Q: The target is a bacterial protein of the YhcH/YjgK/YiaL family, with this sequence: MILDKLENAELYSCISENLKKGFDFLKNTNLSALEIGKYEIDGKNVFALVSEYDSKAPQDCRLEAHQVYADIQYIVSGREAIGFAPLNRQTVTAEYLPEKDIVFFSGETTQMIVEAGMFAVFYPQDVHRPCMQIDGPEKVKKVVVKVKI

The starting design is a 69-residue minibinder: QPAMTARELYDRVRRGAATEEMHQWTLAEIKRIDDRAELRKIKTYLEVLAFSGRSDLYELVDYLEERLQ

Here is the predicted structure of the unmutated complex.
């Protein structure tokens, strides 16, 4: 798991070519003007998902992990809390769905505040609960870059 | 009554809670839409919300995928 500001993303770009492509997209795109939708960066290897939503109470947010893709979750505007835990400390509550690359868990997490200009990277071992309120609902614009491992 | 546009549906869904009531309402509204271009937009909108953390929406994405085949 990585949590940092986008200005520091170069520190992590050597980890993989696909991760570098994800960070390059985030740095080189006018994200505030980017429309809601799905954007291919490198076919199915690297793609971005742009959304806007209101942050939710924790009970309305699910704890999840992925197996094929890592996430770069970048906050364009607003802020949210994301819960994090290592995979080995969590209980599977819904089995892995290959077509969605997702598995769901229950368990305790450490809360992280992710503000505009910040990103978190979640690898398959990083269980996370995104979209949570901090001090009540806030409008969030987020880019999730899916990076095939 | 006229069917909702994809953006109207998106704005309602992004503000709503992950409840069975909201799920059934959303499904009912999608079933009123016959325009395939609008349905493709709705699928994309729900997909980006689901991948961004609204994992409650994956069932609706699946429904739309089947309907658009």
């Amino acid at each position: 798991m990585i949590l940092d500001k986008l200005e520091n993303a170069e520190l992590y770009s050597c980890i993989s070519e696909n991760l570098k492509k994800g960070f390059d997209f985030l740095k080189n795109t006018n994200l505030s003007a980017l429309e809601i939708g799905k954007y291919e960066i490198d076919g199915k290897n690297v793609f971005a998902l742009v959304s806007e939503y209101d942050s939710k109470a924790p009970q309305d947010c699910r704890l999840e992990a992925h197996q094929v893709y890592a996430d770069i979750q970048y906050i364009v505007s607003g802020r949210e809390a994301i819960g994090f835990a290592p995979l080995n400390r969590q209980t599977v509550t819904a089995e892995y769905l290959p077509e969605k690359d997702i598995v769901f868990f229950s368990g305790e997490t450490t809360q992280m505040i992710v503000e505009a200009g910040m990103f978190a990277v979640f690898y398959p071992q990083d269980v996370h609960r995104p979209c949570m309120q901090i001090d009540g609902p806030e409008k969030v614009k987020k880019v999730v870059v899916k990076v095939k491992i | 009554q006229p069917a909702m546009t994809a953006r109207e549906l998106y704005d309602r869904v992004r503000r709503g809670a992950a409840t069975e009531e909201m799920h059934q309402w959303t499904l009912a509204e999608i079933k009123r839409i016959d325009d395939r271009a609008e349905l493709r937009k709705i699928k994309t909108y729900l997909e980006v919300l689901a991948f961004s953390g609204r994992s409650d929406l994956y069932e609706l994405v699946d429904y739309l995928e089947e309907r658009l085949q």

What site does it cover?

A: Mostly a patch of strands, including target G37, L49 through D54, F104 and K142, along with nearby I36, K56 and K100. The binder meets it mainly through helices 1, 3 and 4. All structures and binding effects here are computed predictions, not experimental measurements.

Q: Call the best design at each point the parent sequence. Can the variant with V to Q at binder position 48 out-bind it?

A: No, it is predicted to fall far short. Binder V48, in helix 3, rests against target G37, L49, V50 and S51. With glutamine, no reliable bound arrangement emerges, so a longer, polar side chain probably fits this spot poorly.

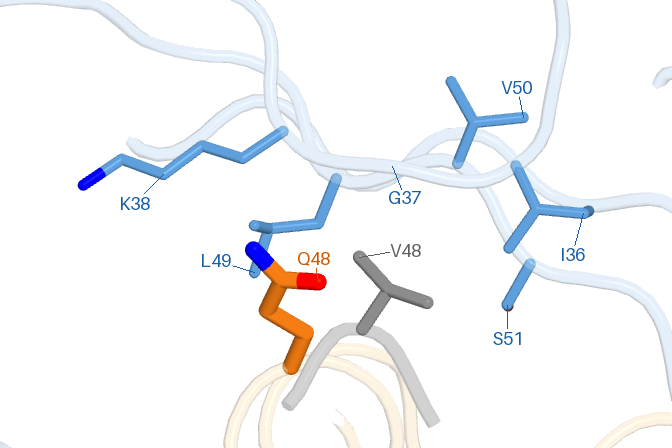
V to Q at position 48, with the old side chain gray, the new one orange, and target residues including G37, L49 and S51 blue. These views use one predicted model apiece and draw its polar contacts as dashes; some don't hold up in repeat predictions, and the text doesn't count them.

Q: Is R to A at position 14 likely to harm binding?

A: No, it is predicted to be beneficial, and this variant becomes the parent sequence. The helix 1 residue trades a salt bridge to target D54 for a hydrogen bond between their backbones, keeping its contacts with target Y53 and K56. Removing a positive charge near target K139 may also help, although binder R15 now approaches that lysine.

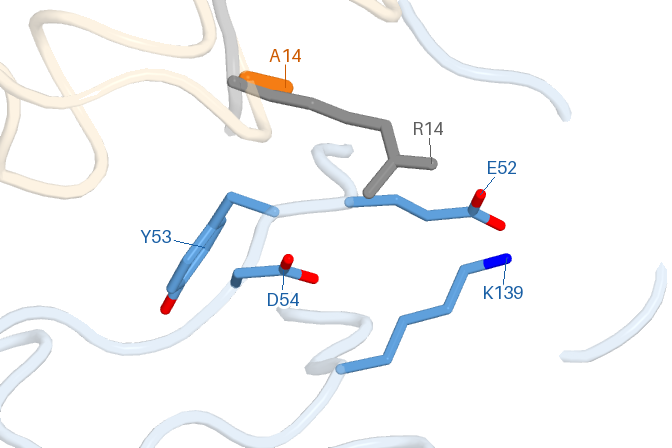
R to A at position 14, beside target Y53, D54 and K139.

Q: Does S to V at position 52 bring about stronger binding?

A: No, predicted binding weakens. Binder S52, in helix 3, hydrogen-bonds to target S51 and, through its backbone, to target K142. Valine touches both, plus target Y53, but makes neither bond. Binder A14 also loses its bond to target D54, and binder L49 its contact with Y53. Nonpolar contact seems a poor substitute for the hydroxyl.

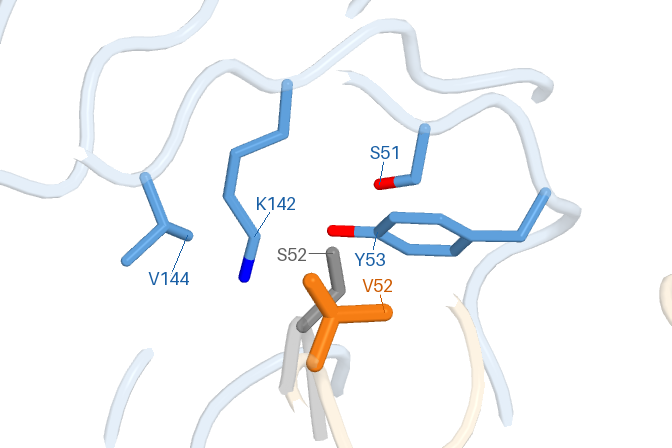
S to V at position 52, with target S51, Y53 and K142.

Q: How does the variant with R to P at position 36 compare with the parent sequence in affinity?

A: The predictions match closely, so the mutation is not kept. Neither residue has a lasting target contact from this part of helix 3. Proline often disrupts helices, but appears tolerated here.

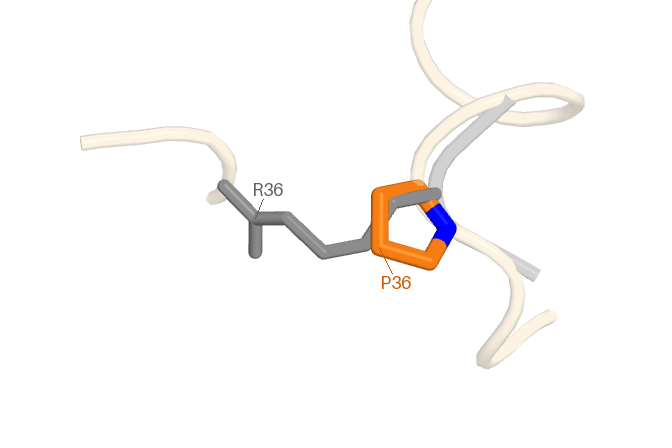
R to P at position 36, with no target residue close enough to draw.

Q: Is G to Y at position 16 harmful or helpful?

A: Neither, by prediction, and glycine stays. In this binder loop, a backbone hydrogen bond to target K56 gives way to a glancing contact. Meanwhile binder A17 meets target D60 and binder R15 leaves target K139, so the changes may cancel.

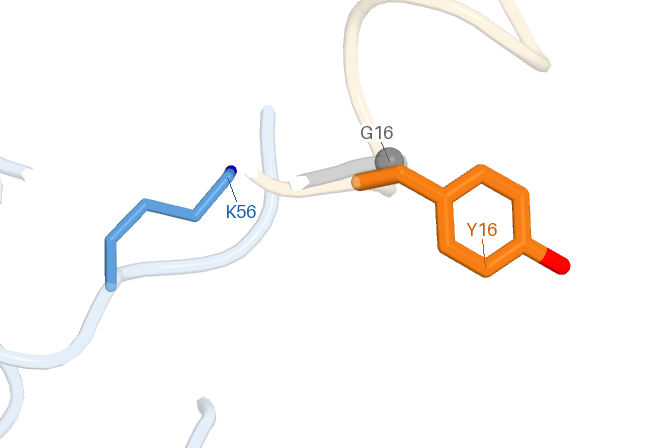
G to Y at position 16, near target K56.

Q: Is V to L at position 48 tolerated without loss of affinity?

A: No, much of the predicted affinity is lost. Leucine still touches target G37 and L49 and reaches I36, but gives up V50 and S51. Since both side chains are hydrophobic, the likely problem is leucine's size or shape.

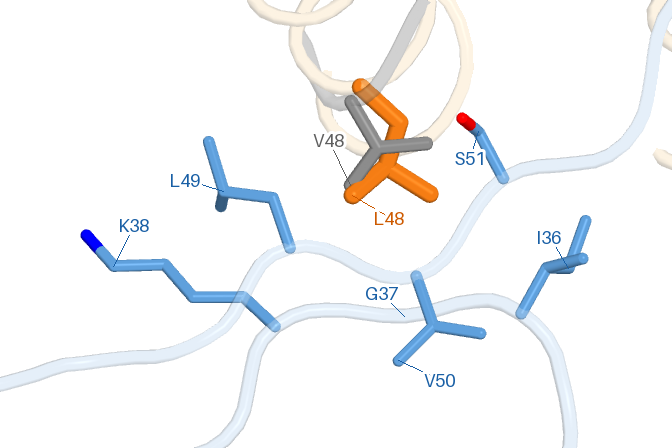
V to L at position 48, with target I36, G37, L49, V50 and S51.

Q: Can the variant with S to M at position 52 out-bind the parent sequence?

A: No, its computed binding is far weaker. Methionine lies against target K142 and V144, forfeiting both of serine's hydrogen bonds. Binder S55 gains a bond to target R62, but binder A14 loses its bond to target D54 and binder L49 parts from target Y53. The long side chain may disturb how the binder sits.

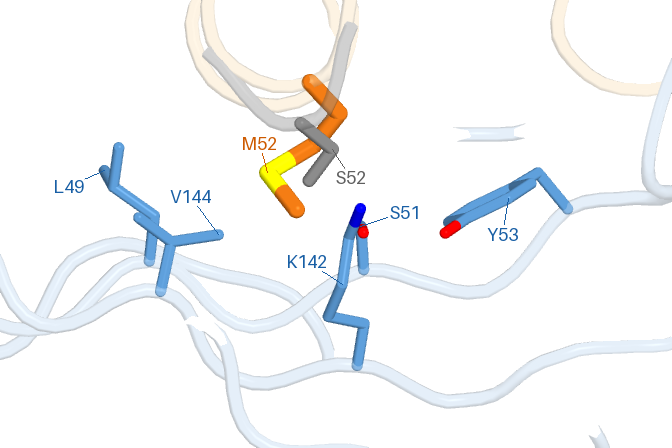
S to M at position 52, with target S51, K142 and V144.

Q: Is Y to I at position 10 likely to be harmful?

A: Yes, it is expected to be very harmful. Binder Y10, in helix 1, leans on target I36 and hydrogen-bonds to the backbone of target E52. Isoleucine holds no steady contact, presumably because it lacks both the ring's reach and the hydroxyl.

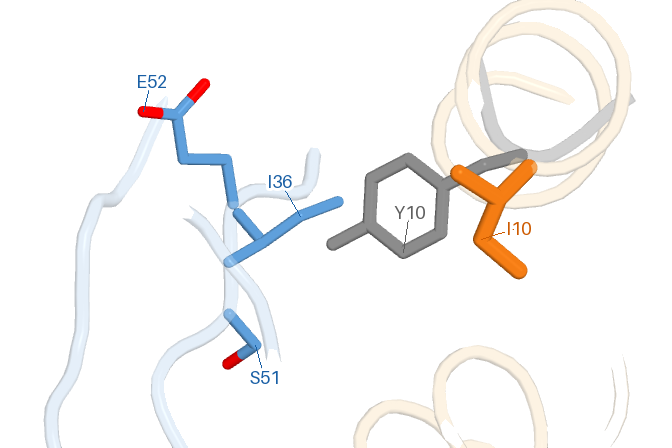
Y to I at position 10, beside target I36, S51 and E52.

Q: Does L to N at binder position 49 strengthen binding?

A: No, modelled binding weakens. This helix 3 leucine sits against target Y53, whereas asparagine only grazes target S51, E52 and Y53. A polar amide is probably a poorer partner for the aromatic ring.

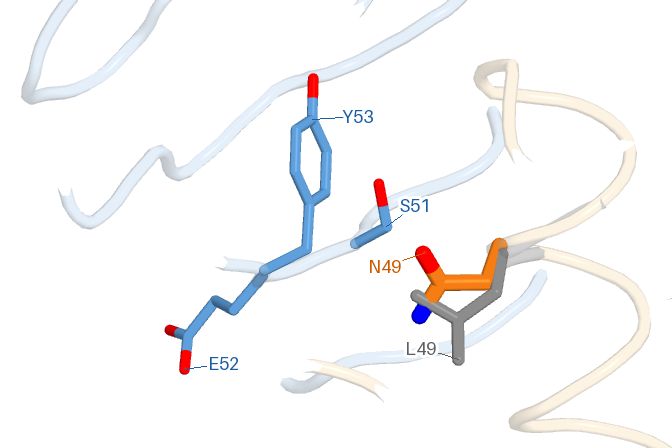
L to N at binder position 49, with target S51, E52 and Y53.

Q: How does S to G at position 52 compare with the parent sequence?

A: It falls short in predicted affinity. Glycine keeps the backbone bond to target K142 but has no hydroxyl for target S51, and binder L49 again loses target Y53. Since shrinking the residue also hurts, serine's own hydrogen bond seems to matter.

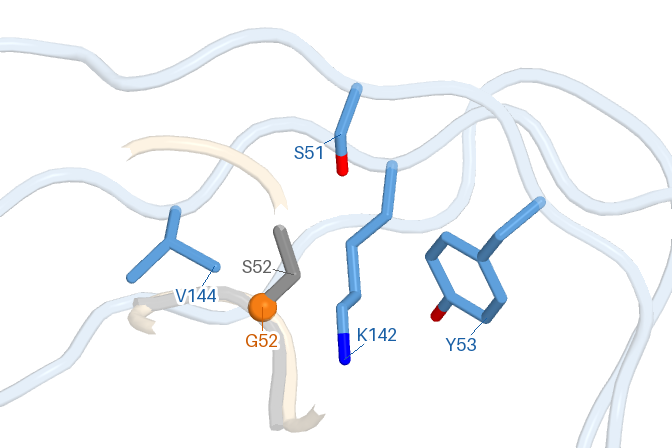
S to G at position 52, with target S51, Y53 and K142.

Q: Is R to Q at position 7 harmful or helpful?

A: Apparently neither, as computed, so arginine remains. Binder R7, in helix 1, forms a salt bridge with target E52, while glutamine finds no regular partner. The bridge seems to add little, as is common when water competes for charged groups.

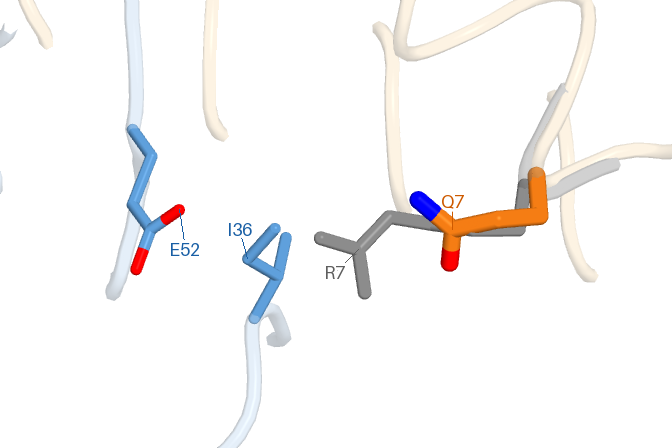
R to Q at position 7, near target I36 and E52.

Q: Is V to K at position 48 tolerated without loss of affinity?

A: No, predicted affinity drops sharply. The variant cannot be placed on the target with confidence, so its contacts are unknown. Plausibly, the spot valine occupies against target G37 and L49 cannot house a long, charged side chain.

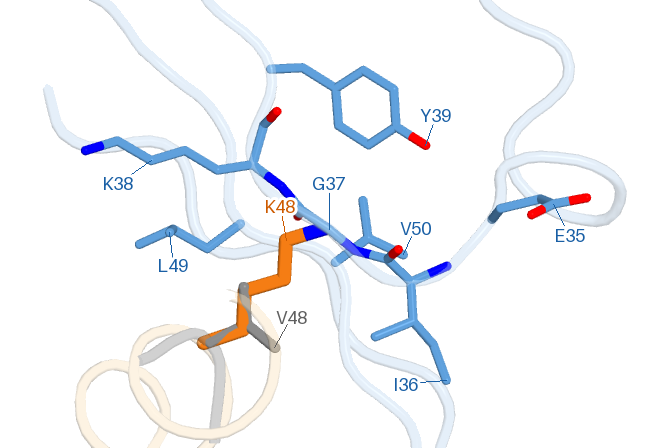
V to K at position 48, laid onto the parent sequence's pose near target I36, G37, K38 and L49.

Q: Can the variant with E to K at position 65 out-bind the parent sequence?

A: No, the prediction is a tie, and glutamate stays. Binder E65, in helix 4, pairs with target K100 in the starting design but has no persistent contact in the parent sequence. Lysine has none either, which may be why reversing the charge matters so little.

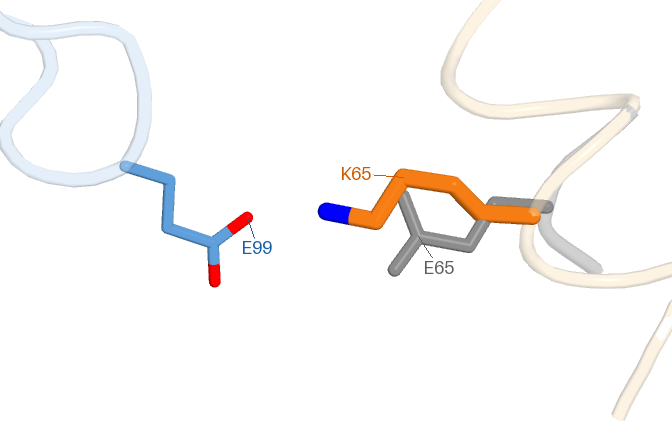
E to K at position 65, near target E99.

Q: Is F to M at position 51 likely to harm binding?

A: No, a large benefit is predicted, and the mutation joins A14 in the parent sequence. Binder F51, in helix 3, contacts target L49 and K146. Methionine keeps both and adds target F47. Its flexible chain probably follows this largely nonpolar surface better than a rigid ring can.

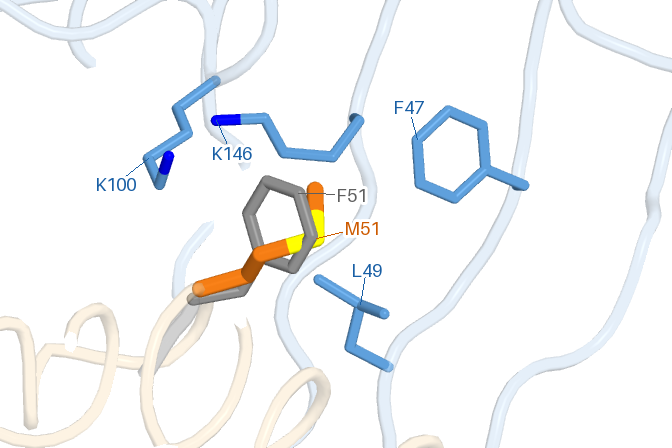
F to M at position 51, with target F47, L49 and K146.

Q: Does L to R at binder position 49 give stronger binding than this new parent sequence?

A: No, computed binding weakens greatly. Arginine still touches target Y53, but other links disappear: binder A14 to target D54, binder M51 to target K146, and binder S52 to target S51. Accommodating it seems to unsettle the interface, and new salt bridges from binder R7 and R15 do not compensate.

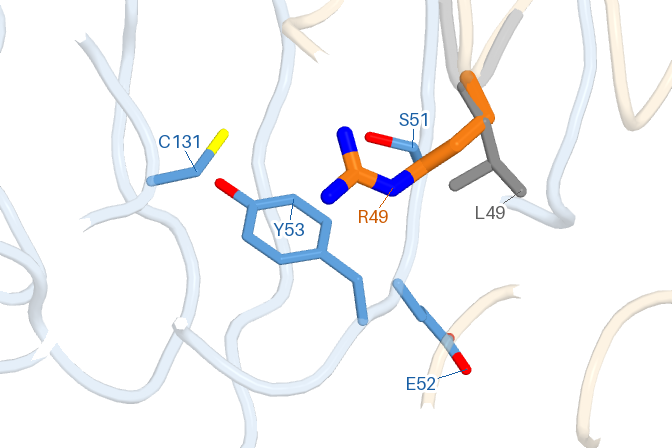
L to R at binder position 49, with target S51, E52, Y53 and C131.

Q: How does V to A at position 48 compare in affinity?

A: It closely matches the parent sequence in the predictions, and valine is retained. Alanine keeps target G37 and L49 but loses S51, while binder R7 and Y10 add contacts around target I36 and E52. Alongside glutamine, leucine and lysine, this suggests a tight space that accepts a smaller residue but not a longer one.

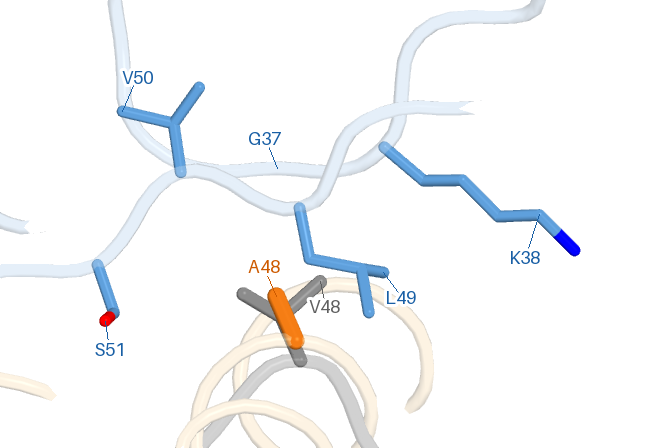
V to A at position 48, with target G37, L49 and S51.

Q: Is R to E at position 12 harmful or helpful?

A: Neither, according to the prediction, so it is not carried forward. Although this position lies in helix 1, neither side chain engages the target steadily.

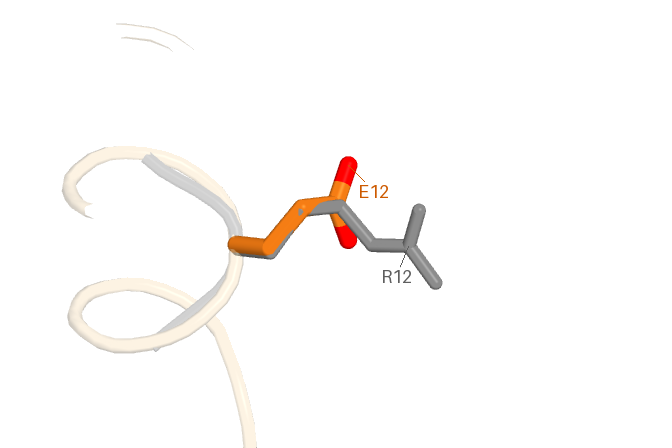
R to E at position 12, with no target residue near enough to show.

Q: Is T to S at position 19 tolerated without loss of affinity?

A: Yes, predicted affinity is about unchanged, and the parent sequence stands. The mutation removes a methyl group from a binder loop residue that has no stable target contact before or after.

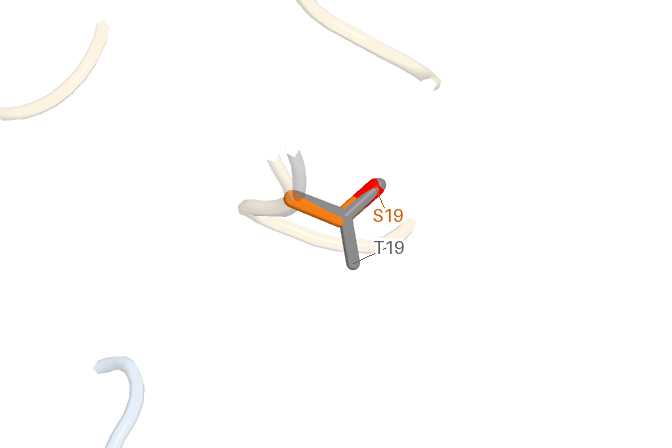
T to S at position 19, with no target residue within drawing range.

Q: Which design is best overall?

A: The one combining R to A at position 14 with F to M at position 51. It has a confidently modelled interface and is predicted to bind far better than the start.

Its sequence is: QPAMTARELYDRVARGAATEEMHQWTLAEIKRIDDRAELRKIKTYLEVLAMSGRSDLYELVDYLEERLQ

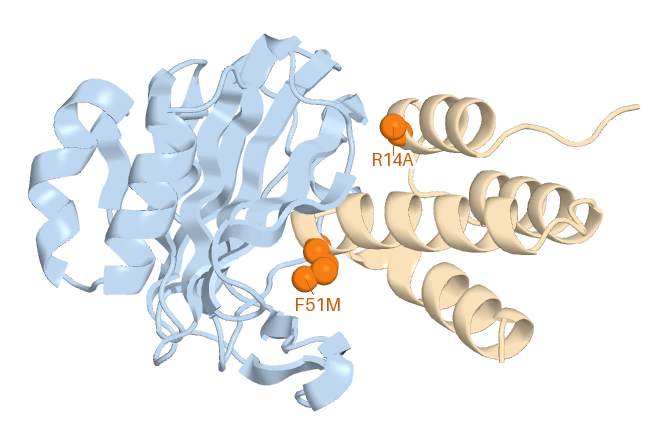
The whole final complex, with the target pale blue, the binder pale orange, and side chains that differ from the start as orange spheres.

Q: What does this target want from a binder?

A: The predictions favor a closely fitted helix 3. That means a small nonpolar residue, valine or alanine, at binder position 48 against target G37 and L49, and leucine at binder position 49 against target Y53. Methionine is preferred to phenylalanine at position 51, where it reaches target F47, and serine at position 52 supplies a hydrogen bond to target S51.

In helix 1, they favor tyrosine at position 10, spanning target I36 and the E52 backbone, and alanine over arginine at position 14, with a backbone bond to target D54. Binder S55, Y58 and D62 contact target F104 or K100, but no variant tests their importance. The mutations at binder positions 7, 12, 16, 19, 36 and 65 make little predicted difference.

The predictions argue against side chains longer than valine at binder position 48, polar or charged replacements at 49, and giving up the serine at 52 or the tyrosine at 10. Close fit and well-placed hydrogen bonds appear to count for more here than extra salt bridges.